Interviewer: The target is large ribosomal subunit protein uL29 from an Armatimonadota bacterium: MKPLKPEELRKLSLPELQQRLQQEMERLFQLRQNKAMRKLSDTASIRITRHNIARLHTIITEKQRAQKSA

The starting nanobody, numbered sequentially along its chain, is: QVQLQESGGGLVQAGGSLRLSCAASGNISIIVAMGWYRQAPGKERELVASILSVSTTNYADSVKGRFTISRDNAKNTVYLQMNSLKPEDTAVYYCAAATLRGFLRGPGGAEDYDYWGQGTQVTVSS

Predicted complex (target, then binder):
């Protein structure tokens, strides 16, 4: 899987970003099942998914502030 | 701050059923995930079930098919329906809640959860 690019995310609407954030959180939840975490091949997917969640949160915050300022 | 209050524990015969409840109060808007852990005497606390959303759940292998976690967002309450109980299910059951930061830190470990209840005893007799 690939990291999400900020320029692609900024093109999305707030509802689309919130839906994507929920999807990434569900993905991380599943990747972190106790048995799944024993499979070292998933370590990169966990790291990328955590990064995607953090980036989505930042961009959602930026859009929320921009909407209030408008 | 978040407070968690478990209820529903008790003594039950093997093969029986119990339903645990965990009511959340306080600043509940910061909670993204909740779960049930259990600890038997002399053992480490272990994950039983966790729930991120009504459709996204996780279970320990030892309880799959027997236990069901669910949540009632209107009551801010999470339930653990425990069926086909076995003596090895005997433990103190703890409700736990994670914020976004706790959810992001790591999987499955008790340290990932920021808030904990006091625990409720479940005893399954043979």
């Amino acid at each position: 899987m690939k990291p999400l690019k900020p320029e692609e995310l900024r093109k999305l609407s707030l509802p689309e970003l919130q839906q994507r954030l929920q999807q990434e959180m569900e993905r991380l939840f599943q990747l972190r099942q106790n048995k799944a975490m024993r499979k070292l091949s998933d370590t990169a997917s966990i790291r990328i998914t955590r990064h995607n969640i953090a980036r989505l949160h930042t961009i959602i915050t930026e859009k929320q502030r921009a909407q209030k300022s408008a | 701050q978040v407070q968690l209050q478990e209820s529903g524990g008790g003594l039950v015969q093997a093969g029986g059923s119990l339903r645990l409840s965990c009511a959340a109060s306080g600043n509940i808007s910061i909670i993204v995930a909740m779960g049930w852990y259990r600890q038997a005497p002399g053992k480490e606390r272990e994950l039983v079930a966790s729930i991120l959303s009504v459709s996204t759940t996780n279970y320990a292998d030892s309880v799959k098919g027997r236990f069901t976690i669910s949540r009632d967002n209107a009551k801010n309450t999470v339930y653990l329906q425990m069926n086909s109980l076995k003596p090895e299910d005997t433990a103190v059951y703890y409700c736990a809640a994670a914020t976004l930061r706790g959810f992001l830190r790591g999987p499955g470990g008790a340290e990932d959860y920021d808030y904990w209840g006091q625990g409720t005893q479940v005893t399954v007799s043979s």

Designer: All structures and binding changes discussed here are computational predictions, not observations.

Interviewer: What does L52Y+T56D+F103T+L104G do to the nanobody?

Designer: In CDR2, L52 and T56 rest on the target's E26 and F29, with T56 hydrogen-bonding to E26 and L52 also reaching M25. In CDR3, F103 covers target M25, L28 and F29, and L104 meets I53. The variant is predicted to bind worse. It has no reliable pose; lost hydrophobic surface or an aspartate beside the acidic E26 could be responsible.

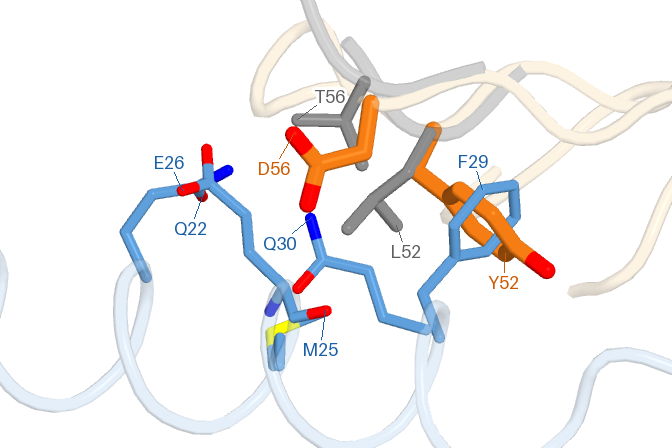
L52Y and T56D overlaid on the parent's pose near target Q22, M25, E26, F29 and Q30, with old side chains gray, new ones orange and target residues blue. Each close-up shows one of several predicted models, with close polar atoms joined by dashes; only those that persist from model to model count as bonds in the text.

Interviewer: How about R101A, in CDR3?

Designer: R101 has no stable contact with the target, and replacing it is predicted to be harmless. Alanine makes none either, which suggests that the interface does not use this charge. The parent sequence stays, as it does whenever a variant brings no gain.

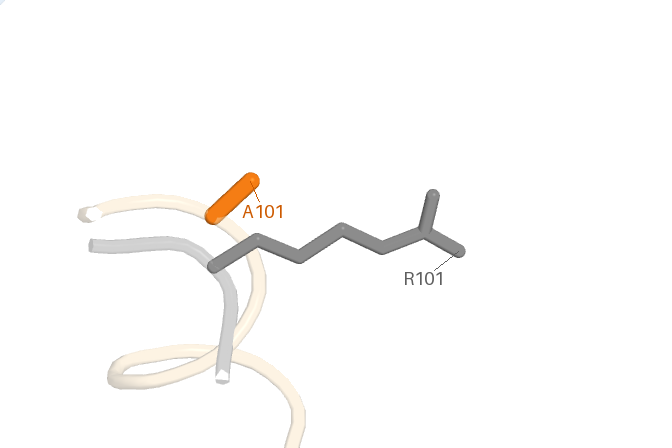
R101A, with no target residue near enough to show.

Interviewer: And F103E?

Designer: F103 lies against target M25, L28 and F29, and its backbone hydrogen-bonds to R32. Predicted binding is about the same. That is surprising for a charge replacing a ring on a hydrophobic patch, and without a dependable pose the contacts cannot explain it.

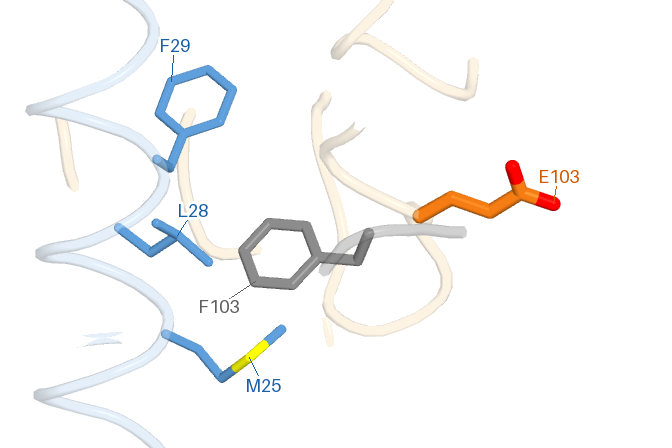
F103E beside target M25, L28 and F29.

Interviewer: What happens with I51V+L52F?

Designer: I51 only grazes target F29, while L52 sits against M25, E26 and F29. This variant is expected to be a weaker binder. Its placement is uncertain. A rigid ring may fit less well than leucine, though the shorter side chain at 51 could also matter.

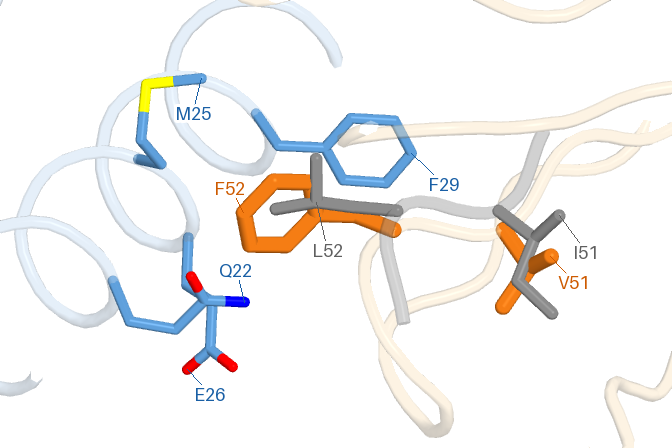
L52F and I51V with target Q22, M25, E26 and F29.

Interviewer: What about V32Y+F103V?

Designer: The binder's V32, in CDR1, shares target M25 with F103, which also covers L28 and F29. Together the mutations are expected to reduce affinity. No clear pose emerges, but tyrosine might crowd M25 while valine covers less of the patch.

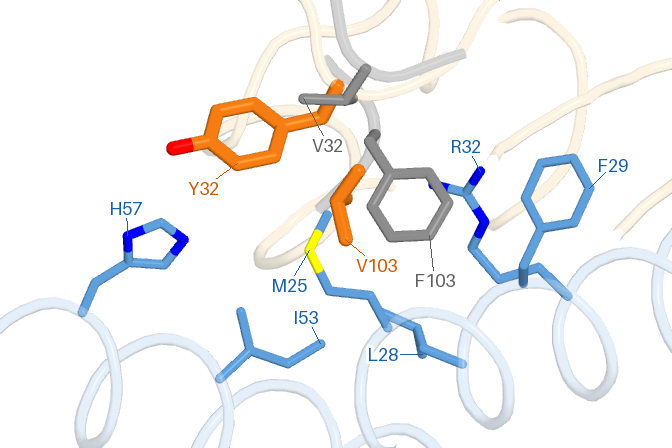
F103V and V32Y among target M25, L28, F29, R32, I53 and H57.

Interviewer: How does I51T+L52G+L104V+P107F fare?

Designer: I51 brushes target F29, and L52 contacts M25, E26 and F29. L104 touches target I53 and hydrogen-bonds through its backbone to R32 and R50, while P107 has no lasting partner. The combination is predicted to be harmful, and its binding mode is unresolved. Removing the side chain at 52 is one plausible cause among several.

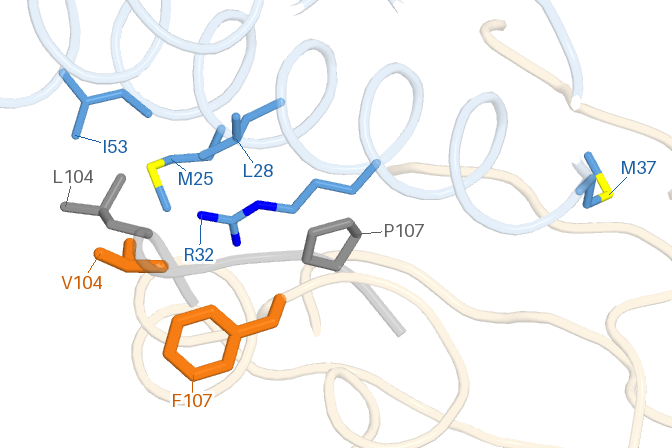
L104V and P107F near target M25, L28, R32, M37 and I53.

Interviewer: And L104E+G106D?

Designer: L104 holds target R32 and R50 by its backbone and I53 by its side chain; G106 just reaches R32. The model predicts worse binding and offers no trustworthy pose. Acids might seem to suit those arginines, but backbone bonds need no charged side chain, and glutamate is probably a poor partner for I53.

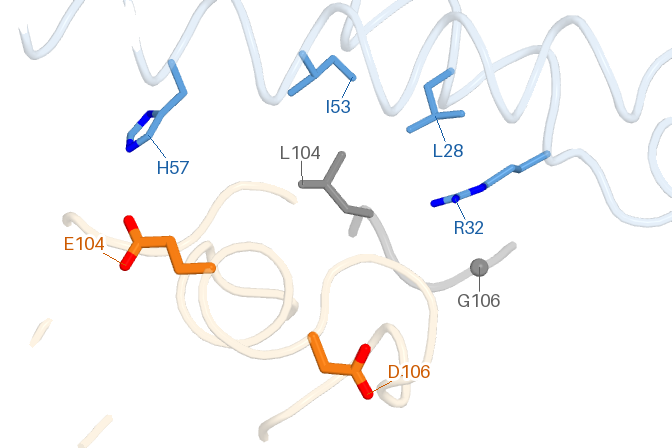
L104E and G106D overlaid on the parent's pose, with target L28, R32, I53 and H57.

Interviewer: What comes of T56S+P107M?

Designer: T56 hydrogen-bonds to target E26 and leans on E26 and F29, whereas P107 makes no steady contact. The pair is predicted to be helpful, and this becomes the parent sequence. S56 keeps only the F29 contact, and M107 lightly touches target R32. A smaller residue at 56 or a loop freed from proline may settle better, but their effects cannot be separated.

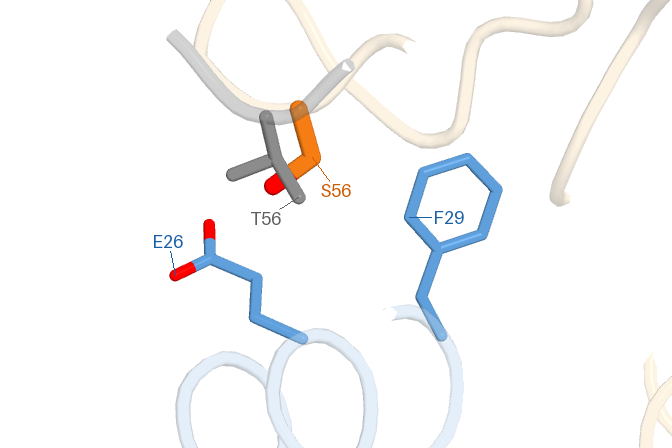
T56S beside target E26 and F29.

Interviewer: What does S55R do on that background?

Designer: S55, in CDR2, skims target E26. Expected affinity is essentially unchanged, so the mutation is not kept. Arginine also only skims E26, so the opposite charges apparently do not pair firmly here.

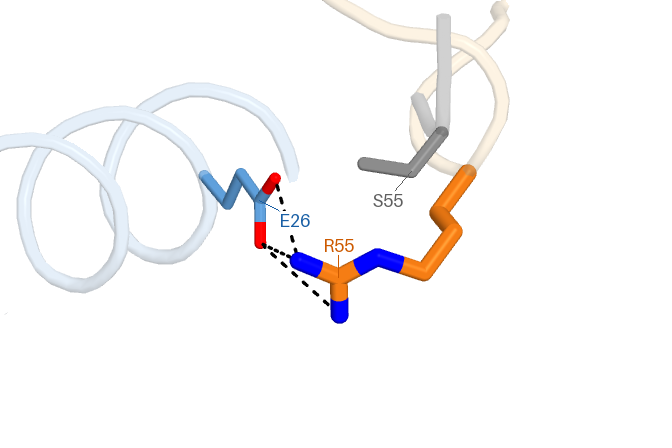
S55R near target E26.

Interviewer: And the combination S55R+R101A?

Designer: S55 has that faint contact with target E26, and R101 has no regular partner. The pair is predicted to be harmless, leaving the parent sequence in place. R55 now forms a salt bridge with E26, while A101 stays unengaged. The bridge may only repay the cost of taking water away from both charges.

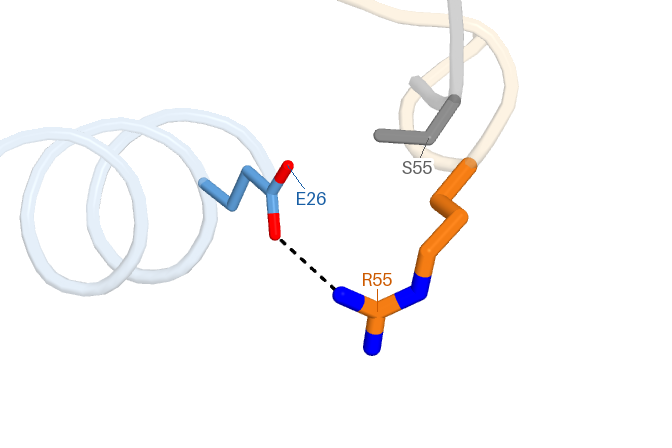
S55R in the double variant, with target E26.

Interviewer: What about S55G+S56A?

Designer: S55 is at the fringe of target E26, and S56 rests on F29. A weaker binder is expected, with no well-defined pose. Losing both hydroxyls and adding a flexible glycine may loosen this CDR2 turn.

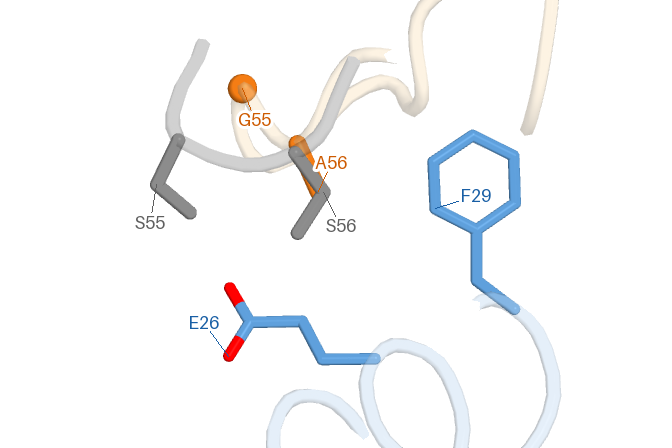
S56A and S55G next to target E26 and F29.

Interviewer: How does V32I+N58T compare?

Designer: The binder's V32 contacts target M25, and its N58 lies against target F29 and Q33. These mutations are predicted to be harmful. The geometry is uncertain, but isoleucine may be too large, or branched threonine may not reach where asparagine does.

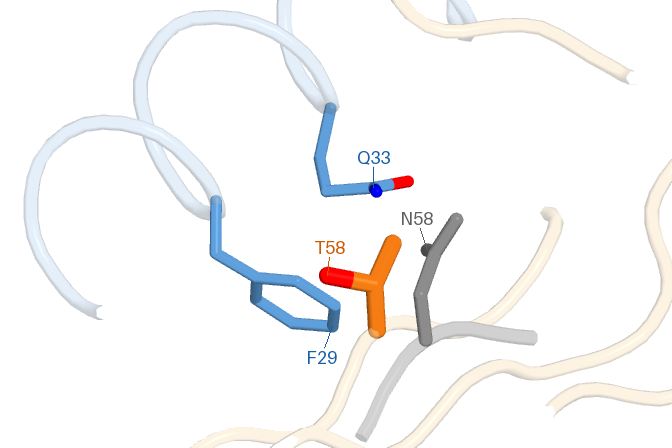
N58T with target F29 and Q33.

Interviewer: What is the effect of F103H+G106Q?

Designer: F103 covers target M25, L28 and F29, and in this parent sequence both it and G106 make backbone hydrogen bonds to target R32. The variant is predicted to bind far worse and cannot be placed with confidence. Since glutamate at 103 is tolerated, polarity there is not a sufficient explanation; losing glycine's backbone freedom may contribute.

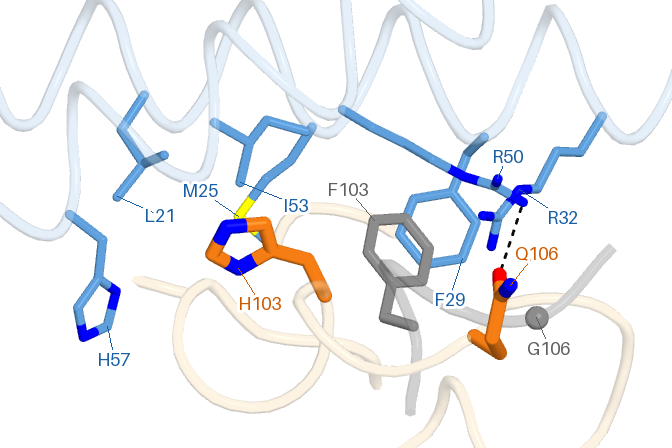
F103H and G106Q amid target L21, M25, F29, R32, R50, I53 and H57.

Interviewer: And L104M?

Designer: L104 sits on target I53, with backbone bonds to R32 and R50. The swap is predicted to be harmless but brings no gain and is not kept. Methionine preserves those contacts and adds packing against R50, while a salt bridge from binder D112 to target R32 disappears. The two changes may cancel.

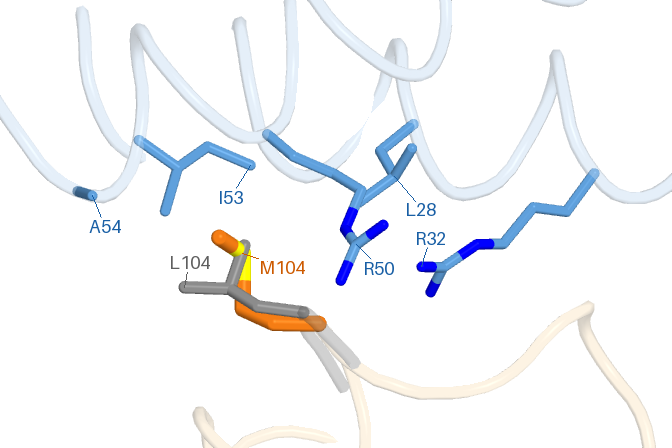
L104M near target L28, R32, R50, I53 and A54.

Interviewer: What happens with L52I+S53D+F103L+G108M?

Designer: L52 and F103 both lie on target M25 and F29. The binder's S53 grazes target Q22 and E26, and G108 grazes R32. This set is expected to reduce affinity sharply. With no credible pose, I can only suggest that aspartate repels E26, or that the reshaped hydrophobic side chains fit poorly.

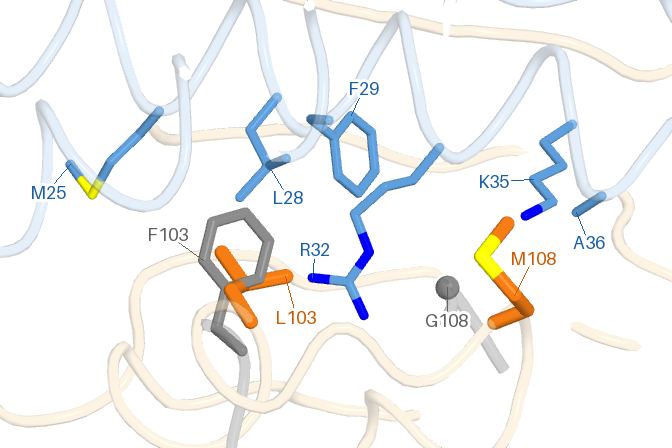
F103L and G108M with target M25, L28, F29, R32, K35 and A36.

Interviewer: How about A33I+S55R+G108N+A110P?

Designer: The binder's A33 and A110 have no stable target contacts, while S55 and G108 just brush target E26 and R32, respectively. This variant is expected to be a stronger binder and becomes the parent sequence. I33 now presses on target F29, R55 remains marginal at E26, and N108 and P110 make no steady contact.

Elsewhere, binder N58 and the T57 backbone gain hydrogen bonds to target Q33, and L100 reaches target I53. Binder S50 leaves F29, and D112 loses its bridge to R32. Better filling around F29 may shift the whole fit, though no single mutation can take the credit.

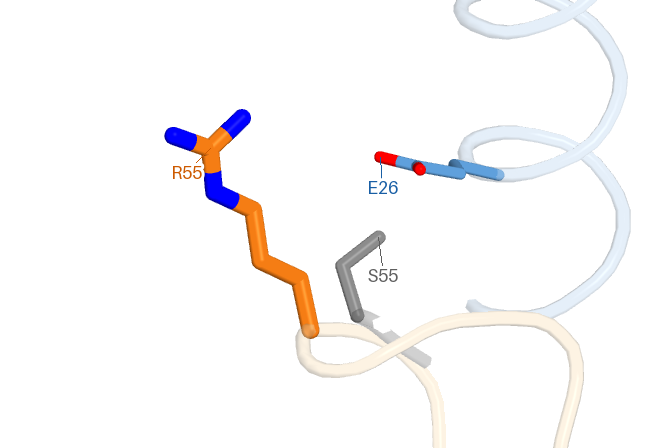
S55R in the four-mutation variant, beside target E26.

Interviewer: What does G102S do?

Designer: G102, in CDR3, has no consistent contact with the target. Binding is predicted to stay about level, and glycine is retained. Serine finds no partner either, and the bond from binder N58 to target Q33 drops out, which suggests that this bond is not decisive.

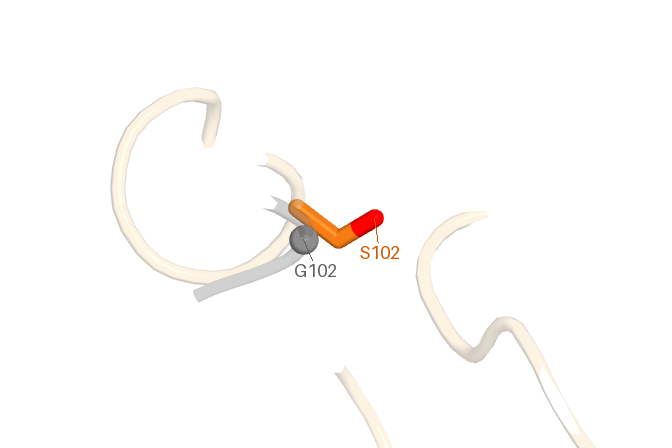
G102S, with no target residue close enough to draw.

Interviewer: And S56I?

Designer: S56 rests against target F29. Isoleucine here is predicted to be harmful, even though it touches both E26 and F29. More contact need not help: a bulky nonpolar group may crowd the site or screen E26's charge from water.

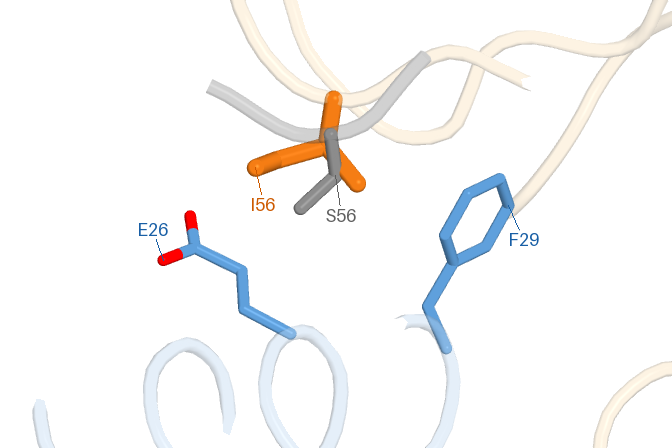
S56I alongside target E26 and F29.

Interviewer: What about G109R?

Designer: G109, in CDR3, makes no steady target contact. The mutation is expected to enhance affinity and is carried forward. Arginine has no steady contact either, so direct contacts at this position do not explain the gain; an effect on loop shape is possible.

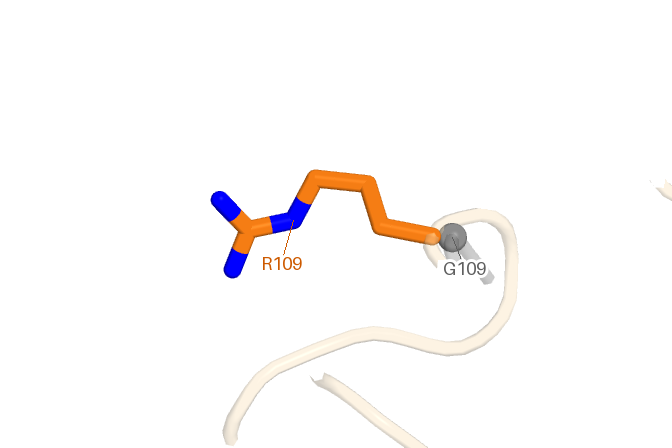
G109R, with no target residue within drawing range.

Interviewer: Which design is best overall?

Designer: The one carrying A33I+S55R+T56S+P107M+G108N+G109R+A110P. It is predicted to bind far better than the starting nanobody, with moderate confidence in the modelled interface. Its sequence is: QVQLQESGGGLVQAGGSLRLSCAASGNISIIVIMGWYRQAPGKERELVASILSVRSTNYADSVKGRFTISRDNAKNTVYLQMNSLKPEDTAVYYCAAATLRGFLRGMNRPEDYDYWGQGTQVTVSS

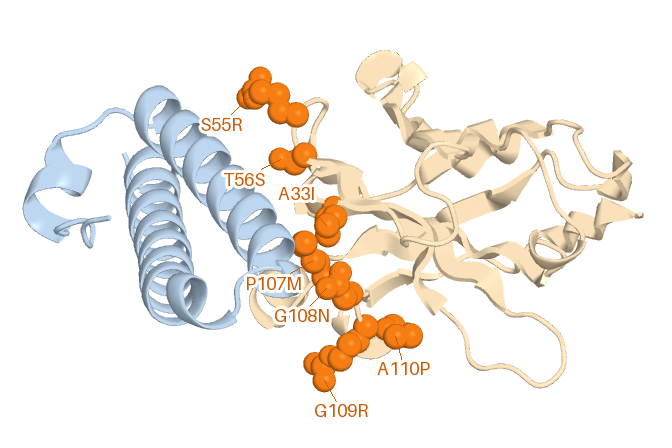
The whole final complex, with the target pale blue, the binder pale orange and side chains that differ from the start as orange spheres.

Interviewer: What does this target want from a binder?

Designer: The predictions favor hydrophobic cover for its helical surface around M25 and F29. Binder V32 and L100 meet M25, I33 and M107 meet F29, and L52 and F103 span both, although the tolerance of F103E leaves the need for that ring in doubt. L100 also reaches target I53 and H57. At binder position 104, leucine or methionine covers I53 while the backbone bonds to target R32 and R50.

Polar partners line the edge. In the final model, binder S53 hydrogen-bonds to target E26 and R55 forms a salt bridge with it, though S55R alone is neutral. Binder N58 and the T57 backbone bond to target Q33, and a small serine suits position 56.

The predictions disfavor isoleucine at 56. Less certainly, because these mutations come only in combinations, they argue against replacing binder L52 or G106, enlarging V32, shortening or charging L104, and placing acids near the target's E26.